Design review of a nanobody against a bacterial tetratricopeptide repeat protein

The surface covered by the nanobody lay near the N-terminus of the target, a bacterial tetratricopeptide repeat protein. It was mostly helical, with adjoining loops, and mixed small hydrophobic patches with glutamines and charged side chains. Nothing here was measured experimentally: the structures and the binding outcomes were all computed.

Target sequence: MCPCITDFDGRSGWSRLAAEMTELDDALKQALTLGRAYYLKKEYARAEPYLVQVVEQHQSFADVYNMLGIVYHDQGQYQRAQRAFEAALRINPGYTDAALNLAVLYNDTGKYQAARDVYRQALDHSGAAPGQLDRFVKGKLANMYADLGEVWLSAGLYPEAVREYQRALELCPTFVDIRAKLANAHRDSGARDLAIAEYEEIVRQNPGFIPARLSLGLALQAAGRRDEAVGHWRAVLDLSPGNRSAEMYLKLAGADGAGEGRAP

Starting nanobody: EVQLVESGGGVVQPGGSLRLSCAASGSTIGSSSLAWYRQAPGKQRELVALITITGTTGSADSVKGRFTISRVNAKDTVYLQMNSLRPEDTALYYCYMGYRRGGVGHSYWGQGTLVTVSS

In silico complex, binder last:
């Protein structure tokens, strides 16, 4: 799943904003009302001047800054988007939507540590534990941690990569694509028994996940557990007849069937 | 003390054009949000067009494509070019200026200039 900037709860902040709107003069109420209406229709270029006029006169509305951040991000104006989300968080440090949007923005611009830090700070101010997060939010954060793990992995920093994948799996234990990355990091760092354990967990959760069965078989064979490896490669052929990798591995293991030739 | 003075209103036939001007005194407009509002008889004052400090503009759907707001900061003046005027555009037109000073938002209104569209 690819992270993206979204309005995670397009109406969660509007009741607070509506209460604050009772203090605006009628002119700014109209500007905000029109700006929000265009924003909700995703007509961001039309929304922008209205929302900008509000913040030009009043800089205490975190929800308006969050909307501007989304508008600027949609237009590719990432520095303006960053400043807008940061302003929202200065006003309300526990504003989870703004923190998530800023974290996604940092992740999309390669600032992975900043993404992690801003999320943690927002969680601390809100008092929410990770287990209290909405399922959709957990998924976005898990993918953000996995992306950071990929950066560490590409630098050859296996302990750092493993830690980030483990944090992702704490949020979303059933994301088998992330668990496969954890298993691969253990394999590539020489931690064979840990890699096997993670591949086995993938197969337990999703028996049809062919890449894990192929990799598990290779790890088992390297550990001298040939009969188990063959079992997994045969299961791949049951799921996907003609899978070339499974056929190759079975042939190399001397288990391609009783003298039968190569399947096509 | 900030004062806004509108001019350029008048009587015009349907399909005609007018150009409204709003001159600011007592402050420069270069750091200010500017807008035009109108109030037709028996209706609430409504936003017509706005222009931000950086020059980005917006206009109400009812006037989109017909009205254009602009600013000339060197003259401390904001304009509203009104084309293809319709009878429903008949209203008292107000200049609006908003800015922040010392962290506090301020807003100012002109006295209005009357636009009447009739045959």
């Amino acid at each position: 799943m690819c992270p993206c900037i979204t309005d995670f709860d397009g109406r969660s902040g509007w009741s607070r904003l509506a209460a604050e709107m009772t203090e605006l003069d009628d002119a700014l109420k109209q500007a905000l009302t029109l700006g929000r209406a265009y924003y909700l229709k995703k007509e961001y270029a039309r929304a922008e001047p209205y929302l900008v006029q509000v913040v030009e006169q009043h800089q205490s509305f975190a929800d308006v800054y969050n909307m501007l951040g989304i508008v600027y991000h949609d237009q590719g104006q990432y520095q303006r988007a960053q400043r807008a989300f940061e302003a929202a968080l200065r006003i309300n440090p526990g504003y989870t939507d703004a923190a998530l949007n800023l974290a996604v923005l940092y992740n999309d611009t390669g600032k992975y540590q900043a993404a992690r830090d801003v999320y943690r700070q927002a969680l601390d101010h809100s008092g929410a534990a990770p287990g209290q997060l909405d399922r959709f939010v957990k998924g976005k954060l898990a993918n953000m941690y996995a992306d950071l793990g990929e950066v560490w992995l590409s630098a050859g920093l296996y302990p750092e990569a493993v830690r980030e994948y483990q944090r992702a799996l704490e949020l979303c234990p059933t994301f088998v694509d992330i668990r496969a990355k954890l298993a691969n990091a253990h394999r590539d760092s020489g931690a064979r028994d840990l890699a096997i354990a993670e591949y086995e967990e993938i197969v337990r959760q999703n028996p049809g996940f062919i890449p894990a069965r192929l990799s598990l078989g290779l790890a088992l064979q390297a550990a001298g557990r040939r009969d188990e490896a063959v079992g997994h490669w045969r299961a791949v052929l049951d799921l996907s007849p003609g899978n070339r990798s499974a056929e190759m591995y079975l042939k190399l293991a001397g288990a391609d069937g009783a003298g039968e030739g190569r399947a096509p | 003390e900030v004062q806004l003075v509108e001019s350029g209103g008048g009587v015009v036939q349907p399909g005609g054009s007018l150009r409204l001007s709003c001159a600011a005194s007592g402050s420069t407009i270069g750091s200010s949000s500017l807008a035009w509002y109108r109030q037709a008889p028996g209706k609430q004052r409504e936003l017509v067009a706005l222009i931000t400090i950086t020059g980005t503009t917006g206009s109400a759907d009812s006037v989109k494509g017909r009205f254009t707001i602009s600013r000339v900061n060197a003259k401390d003046t904001v304009y509203l070019q009104m084309n293809s005027l319709r009878p429903e555009d008949t209203a008292l037109y107000y200049c609006y200026m908003g800015y922040r000073r010392g962290g506090v938002g301020h807003s100012y209104w002109g006295q209005g200039t009357l636009v009447t569209v009739s045959s």

Numbering runs sequentially along each chain and follows no antibody scheme. In the starting model, the binder's framework met the target's Ala27, Gln30, Tyr38, Arg46 and Tyr50. CDR1 and CDR2 covered the target's helix from Pro49 to Glu56, while CDR3 reached its Asp25, Ala27 and the stretch from Glu56 to Gln59. Each step made substitutions in the best design so far, which was initially the starting nanobody.

Once Ile51Thr was made in CDR2, the predicted interaction with the target was undermined. Both isoleucine and threonine only grazed the target's Gln53, so the local contacts did not explain the loss. Elsewhere, the binder's Lys64 stopped packing against the target's Arg46. The starting design was retained.

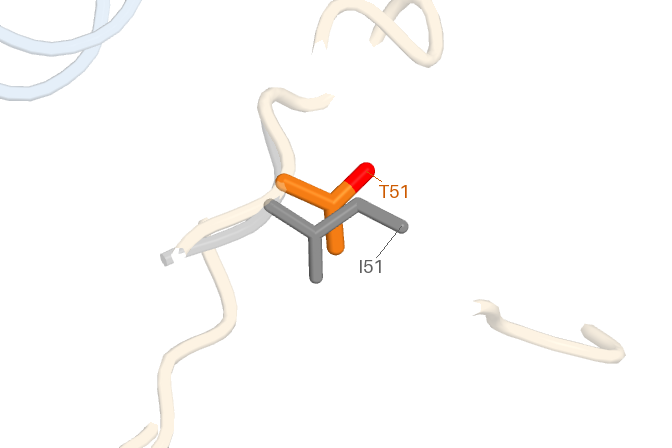
Ile51Thr is shown with no target residue near enough to draw; in the close-ups, old side chains are gray, new ones orange and target residues blue. Dashes in these pictures mark polar contacts in a single prediction; only those that persist from model to model count as bonds in the text.

In terms of binding the target, Thr52Ser + Tyr96Phe + Arg100Gly presumably made the binder far inferior to the best design so far. No reliable pose emerged. Thr52 had packed against the target's Pro49 and Val52, Tyr96 had rested on its Ala27 and hydrogen-bonded to its Gln57, and Arg100 had lain along its Glu56, Gln57 and Gln59. Losing a methyl, a hydroxyl and a whole side chain together left the cause unresolved.

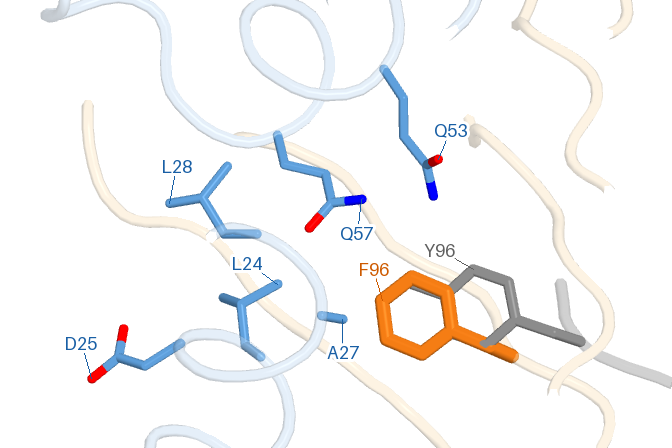
Tyr96Phe is shown among target residues including Asp25, Ala27, Gln53 and Gln57.

Tyr99Arg in CDR3, set against the best design so far, gave stronger predicted binding. Like the tyrosine, the arginine hardly reached the target's Gln57, but the backbone of the binder's Ser59 gained a hydrogen bond to the target's Arg46. The benefit may therefore have been indirect, through a small shift in how the binder sat. Arg99 was carried forward.

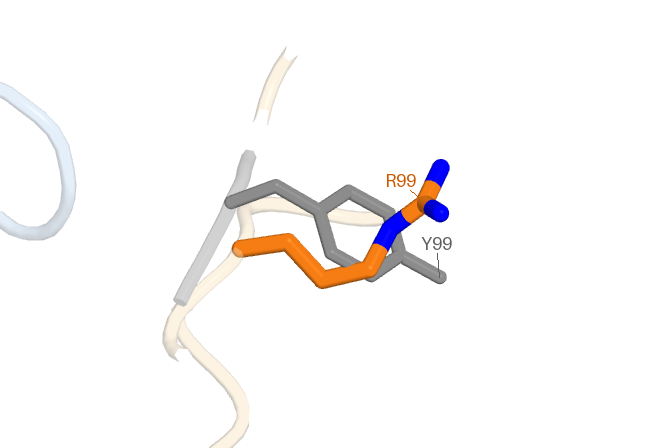
Tyr99Arg is shown with no target residue near enough to draw.

Given Ile51Thr + Thr56Ser + Gly105Thr, the variant was expected to fall far short of the best design so far in binding the target. It could not be placed with confidence. Thr56 had packed against the target's Pro49, whereas Ile51 and Gly105 had only brushed the target's Gln53 and Gln57, respectively. These modest contacts did not account for so large a drop.

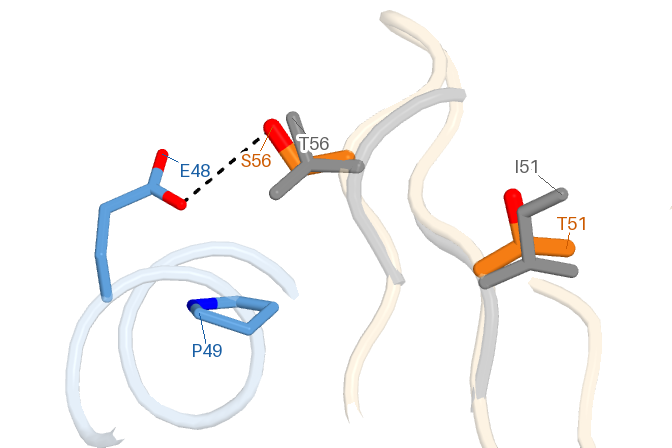
Thr56Ser and Ile51Thr are shown with the target's Glu48 and Pro49.

Once Thr28Glu + Thr56Ser + Gly58Ala + Arg100Phe was introduced, the modelled interaction stayed at about the level of the best design so far. Binder position 28 remained without a steady contact, Ser56 kept the packing on the target's Pro49, and Ala58 settled against its Pro49 and Tyr50. Phe100 still lay on the target's Gln57 and Gln59, but lacked the arginine's contact with Glu56 and its hydrogen bond to the Gln57 backbone. The bond from the binder's Ser59 to the target's Arg46 also disappeared. Gains and losses may have cancelled, and the set was not adopted.

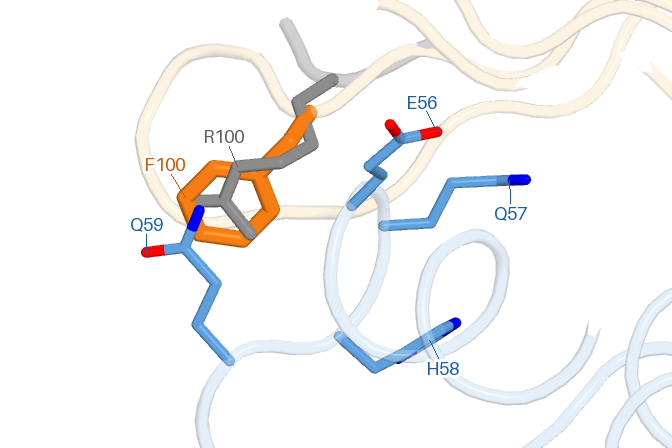
Arg100Phe is shown beside the target's Glu56, Gln57, His58 and Gln59.

For binding the target, Ser33Thr + Leu50His + Ser107Tyr was predicted to be much inferior to the best design so far. The model found no dependable pose. Ser33 had packed on the target's Gln53 and hydrogen-bonded to its Glu56, Leu50 had covered its Pro49, Tyr50 and Gln53, and Ser107 had hydrogen-bonded to its Asp25. Crowding at either serine site, or a polar ring in place of leucine, could have been responsible.

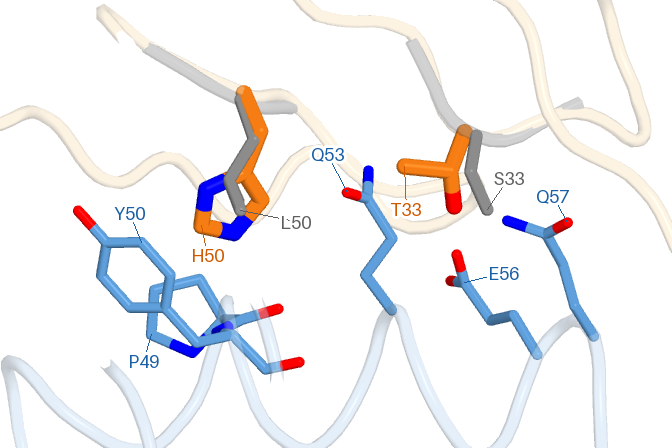
Ser33Thr and Leu50His are overlaid on the earlier pose, near the target's Pro49, Tyr50, Gln53 and Glu56.

Ser33Gln + Arg99Asn + Ser107Tyr, compared with the best design so far, gave far weaker computed binding. Its placement was again uncertain. Arg99 had made little contact, but both serines had donated hydrogen bonds to target carboxylates, at Glu56 and Asp25. Glutamine and tyrosine can donate too, though their longer reach may not have suited those sites.

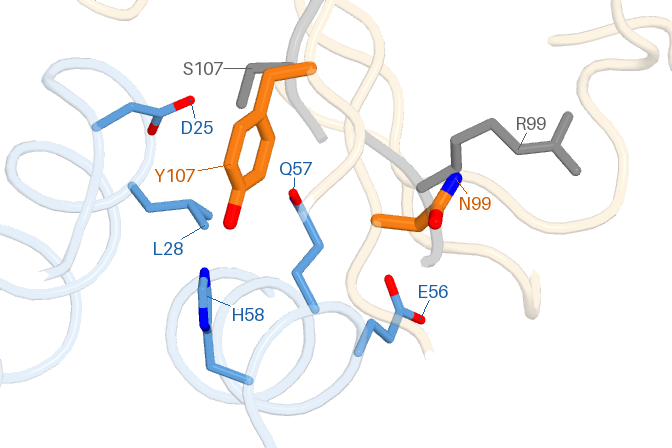
Ser107Tyr and Arg99Asn are overlaid on the earlier pose, near the target's Asp25, Leu28 and Gln57.

Given Val104Thr in CDR3, the variant was expected to roughly equal the best design so far in binding the target. Neither residue made a lasting contact, which probably explained why exchanging a methyl for a hydroxyl mattered so little. Valine was retained.

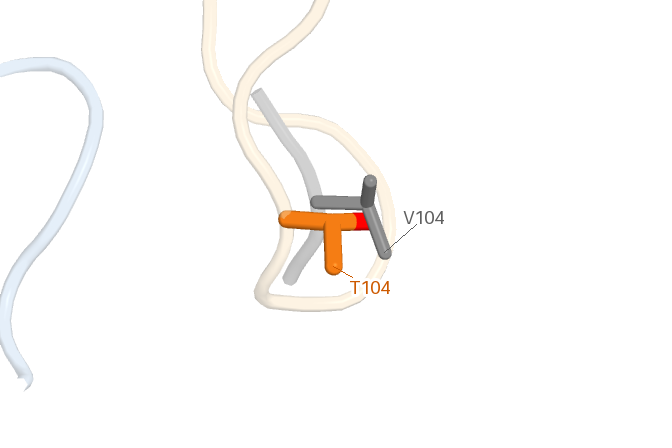
Val104Thr is shown with no target residue near enough to draw.

Once Ala35Met + Thr56Tyr + Arg99Tyr + Gly105Asp was made, the predicted interaction was severely undermined. No credible complex was obtained. The binder's Ala35 had sat just within reach of the target's Gln53, Thr56 against its Pro49, and Arg99 and Gly105 at the fringe of its Gln57. The set undid the earlier change at position 99 and enlarged three small residues, so crowding was plausible but could not be assigned to any one site.

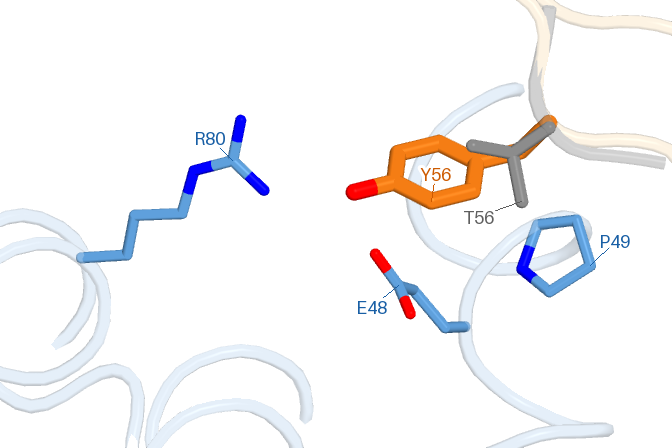
Thr56Tyr is overlaid on the earlier pose, near the target's Glu48, Pro49 and Arg80.

In terms of binding, Ser33Gly + Ile51Val + Gly105Pro + Ser107Gly presumably left the binder far inferior to the best design so far. The pose was unresolved. Ile51 and Gly105 had been marginal contacts, but the new glycines removed the hydroxyls that had bonded to the target's Glu56 and Asp25. Proline may also have restricted the shape of CDR3.

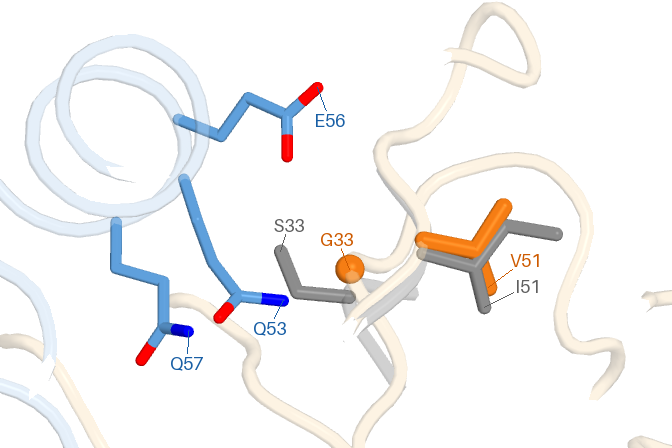
Ser33Gly and Ile51Val are shown with the target's Gln53, Glu56 and Gln57.

Leu50Ile + Ile51Tyr + Arg99Tyr + Ser107Ala, against the best design so far, was much weaker in predicted binding. The nanobody moved to a different surface. Ile50 skimmed the target's Trp152 and Leu157, Tyr51 had no steady partner, Tyr99 skimmed the target's Gly156 and Tyr158, and Ala107 packed on that same Tyr158. Disturbing the leucine's fit on the target's Pro49 and Tyr50 while removing the bond to its Asp25 may have made the original site less favorable.

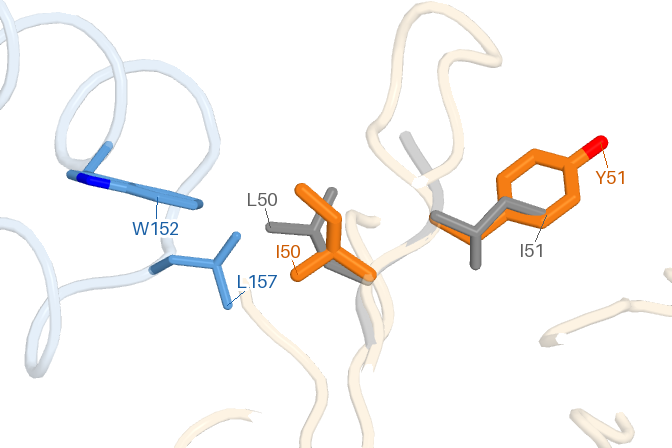
Leu50Ile and Ile51Tyr are shown near the target's Trp152 and Leu157, with the earlier binder overlaid on the variant's pose.

Given Tyr96Leu in CDR3, the variant was expected to bind far less well than the best design so far. This substitution alone was enough to leave no trustworthy pose. Tyrosine had both packed on the target's Ala27 and hydrogen-bonded to its Gln57. Leucine is hydrophobic but shorter and has no hydroxyl, so it probably could not span the two.

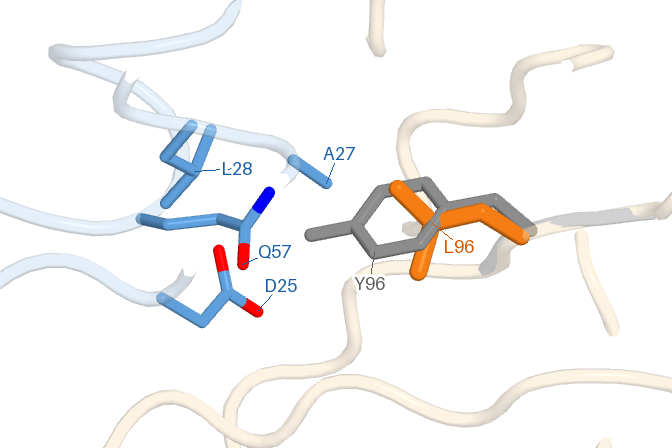
Tyr96Leu is overlaid on the earlier pose, near the target's Asp25, Ala27, Leu28 and Gln57.

Once Arg100Asn was made, the computed interaction was essentially preserved. Asparagine kept the packing on the target's Gln57 and the hydrogen bond to its backbone, while giving up contact with its Glu56 and Gln59. The arginine's length and charge thus appeared dispensable, although the best design so far was left unchanged.

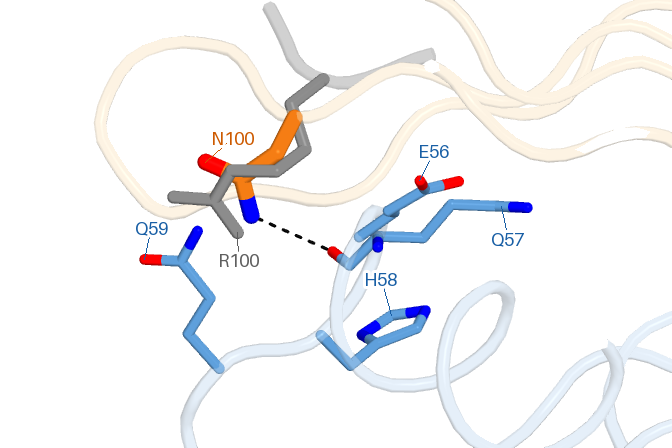
Arg100Asn is shown beside the target's Glu56, Gln57, His58 and Gln59.

As a binder, the variant with Thr56Ile + Tyr96Ser + Gly105Ala + Ser107Asn was presumably far inferior to the best design so far. It had no convincing placement. The substitutions altered contacts with the target's Pro49, Ala27, Gln57 and Asp25. Given the result with leucine, losing the Tyr96 ring might have sufficed, since serine keeps a hydroxyl but has little reach.

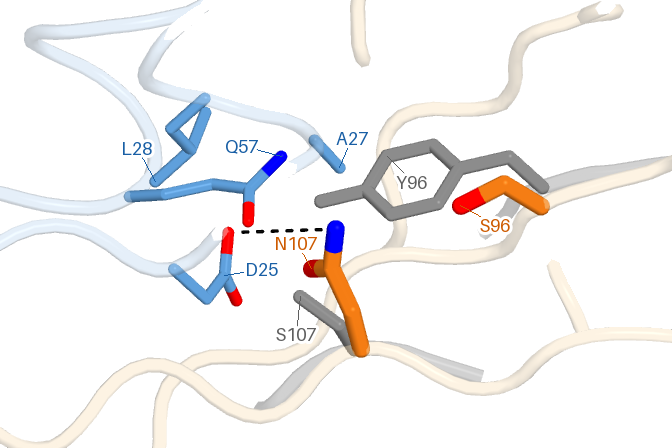
Ser107Asn and Tyr96Ser are shown with the target's Asp25, Ala27, Leu28 and Gln57.

Ala35Ser + Thr56Ser + Arg100Asn, compared with the best design so far, gave stronger predicted binding. In CDR1, Ser35 hydrogen-bonded to the target's Gln53, which alanine had scarcely reached. Ser56 made only light contact with the target's Glu48 and Pro49, and Asn100 again held its Gln57. Because Arg100Asn alone had been neutral, the new hydroxyl at position 35 was a likely contributor, but it was never tested separately. All three substitutions were carried forward.

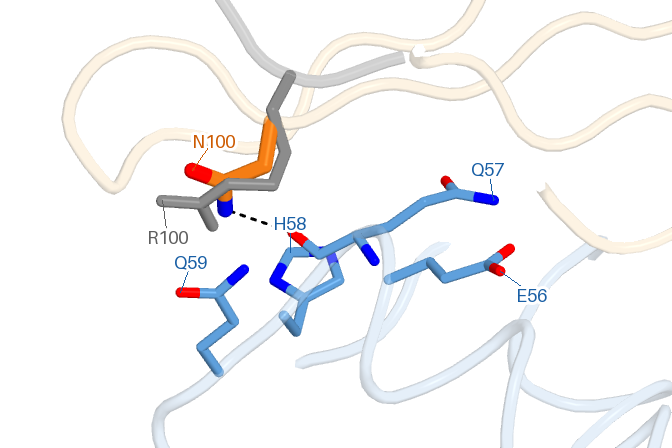
Arg100Asn is shown with the target's Glu56, Gln57, His58 and Gln59.

Given Ile51Thr + Arg99Phe + Asn100Ser + Gly105Thr, the variant was expected to surpass the best design so far in binding the target. Thr51 made a backbone hydrogen bond to the target's Gln53, while Phe99 remained peripheral. Ser100 packed on the target's Gln57 and hydrogen-bonded to its Gln59, and Thr105 supplied the bond to the Gln57 backbone that Asn100 had made. The binder's Ser33 also gained packing and a hydrogen bond with the target's Gln57, and its Leu47 reached the target's Leu34.

All four were kept, with no single one isolated as the cause. Ile51Thr had been unfavorable alone, and much worse with Thr56Ser and Gly105Thr, yet all three were now present. Their value evidently depended on the surrounding residues.

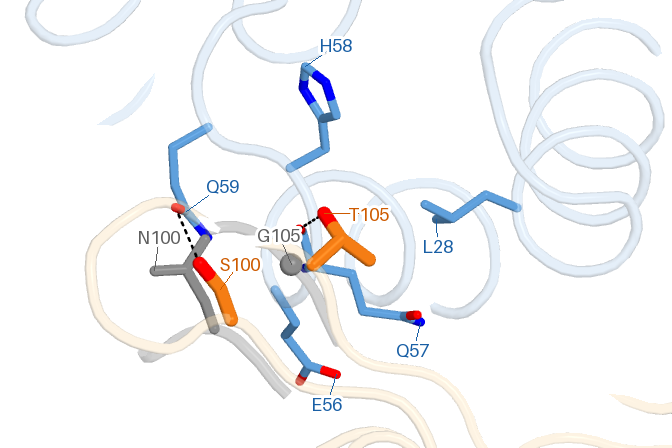
Asn100Ser and Gly105Thr are shown with the target's Leu28, Glu56, Gln57, His58 and Gln59.

Once Leu50Glu + Ile53Val + Gly58Leu + Tyr96Thr was made, the modelled interaction was greatly undermined. No pose could be assigned with confidence. The binder's Ile53 had packed on the target's Glu56 and bonded to it through the backbone, a bond that valine could in principle keep. Likelier problems were the charge and bulk placed by Glu50 and Leu58 beside the target's Pro49 and Tyr50, and the loss of Tyr96. The set was discarded.

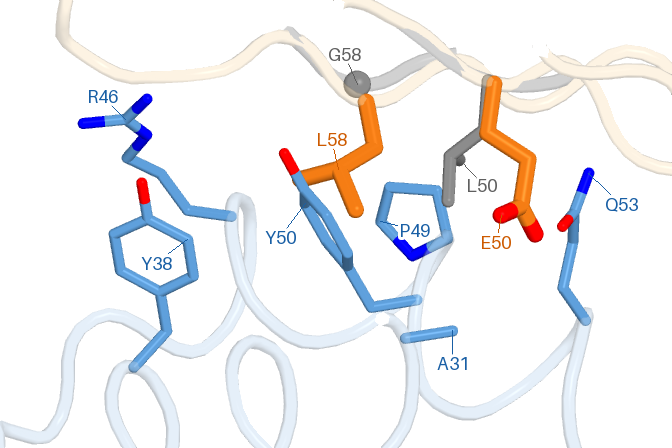
Leu50Glu and Gly58Leu are overlaid on the earlier pose, near the target's Arg46, Pro49, Tyr50 and Gln53.

The best design overall differed from the start by Ala35Ser + Ile51Thr + Thr56Ser + Tyr99Phe + Arg100Ser + Gly105Thr. It was predicted to bind far better than the starting nanobody, with moderate confidence in the interface. In its model, Ser56 hydrogen-bonded to the target's Glu48.

Final nanobody: EVQLVESGGGVVQPGGSLRLSCAASGSTIGSSSLSWYRQAPGKQRELVALTTITGSTGSADSVKGRFTISRVNAKDTVYLQMNSLRPEDTALYYCYMGFSRGGVTHSYWGQGTLVTVSS

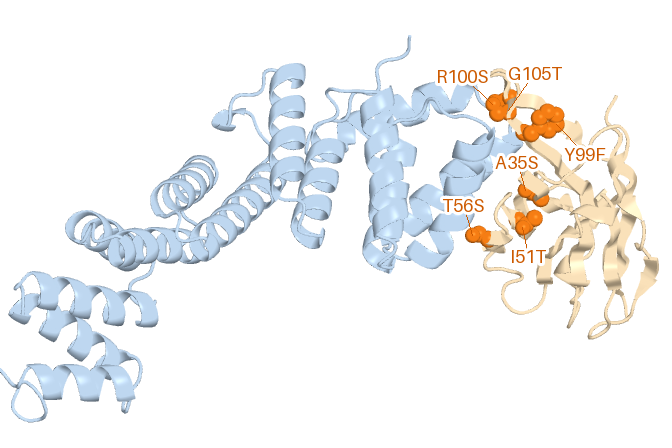
The whole final complex is shown with the target pale blue, the binder pale orange and the side chains that differ from the start as orange spheres.

The predictions favored a binder that kept its hydrophobic contacts and met the target's glutamines with small polar side chains. The clearest requirement was the binder's Tyr96, spanning the target's Ala27 and Gln57. Leu50 on the target's Pro49 and Tyr50, Ser33 at its Glu56 and Ser107 at its Asp25 also appeared worth keeping, although they were only replaced in combinations. The framework contacts went untested: Tyr37 and Trp109 on the target's Ala27, Arg45 and Leu47 at its Gln30, and Asp61 at its Tyr38 and Arg46.

In the best models, the binder's Ser35 and the backbone of Thr51 engaged the target's Gln53, while Ser100 and Thr105 engaged its Gln57 and Gln59. Binder positions 100 and 104 tolerated some variety. The predictions argued against shortening Tyr96 and, less directly, against replacing Leu50, changing Ser33 or Ser107, or adding large side chains at binder positions 35, 56 and 58.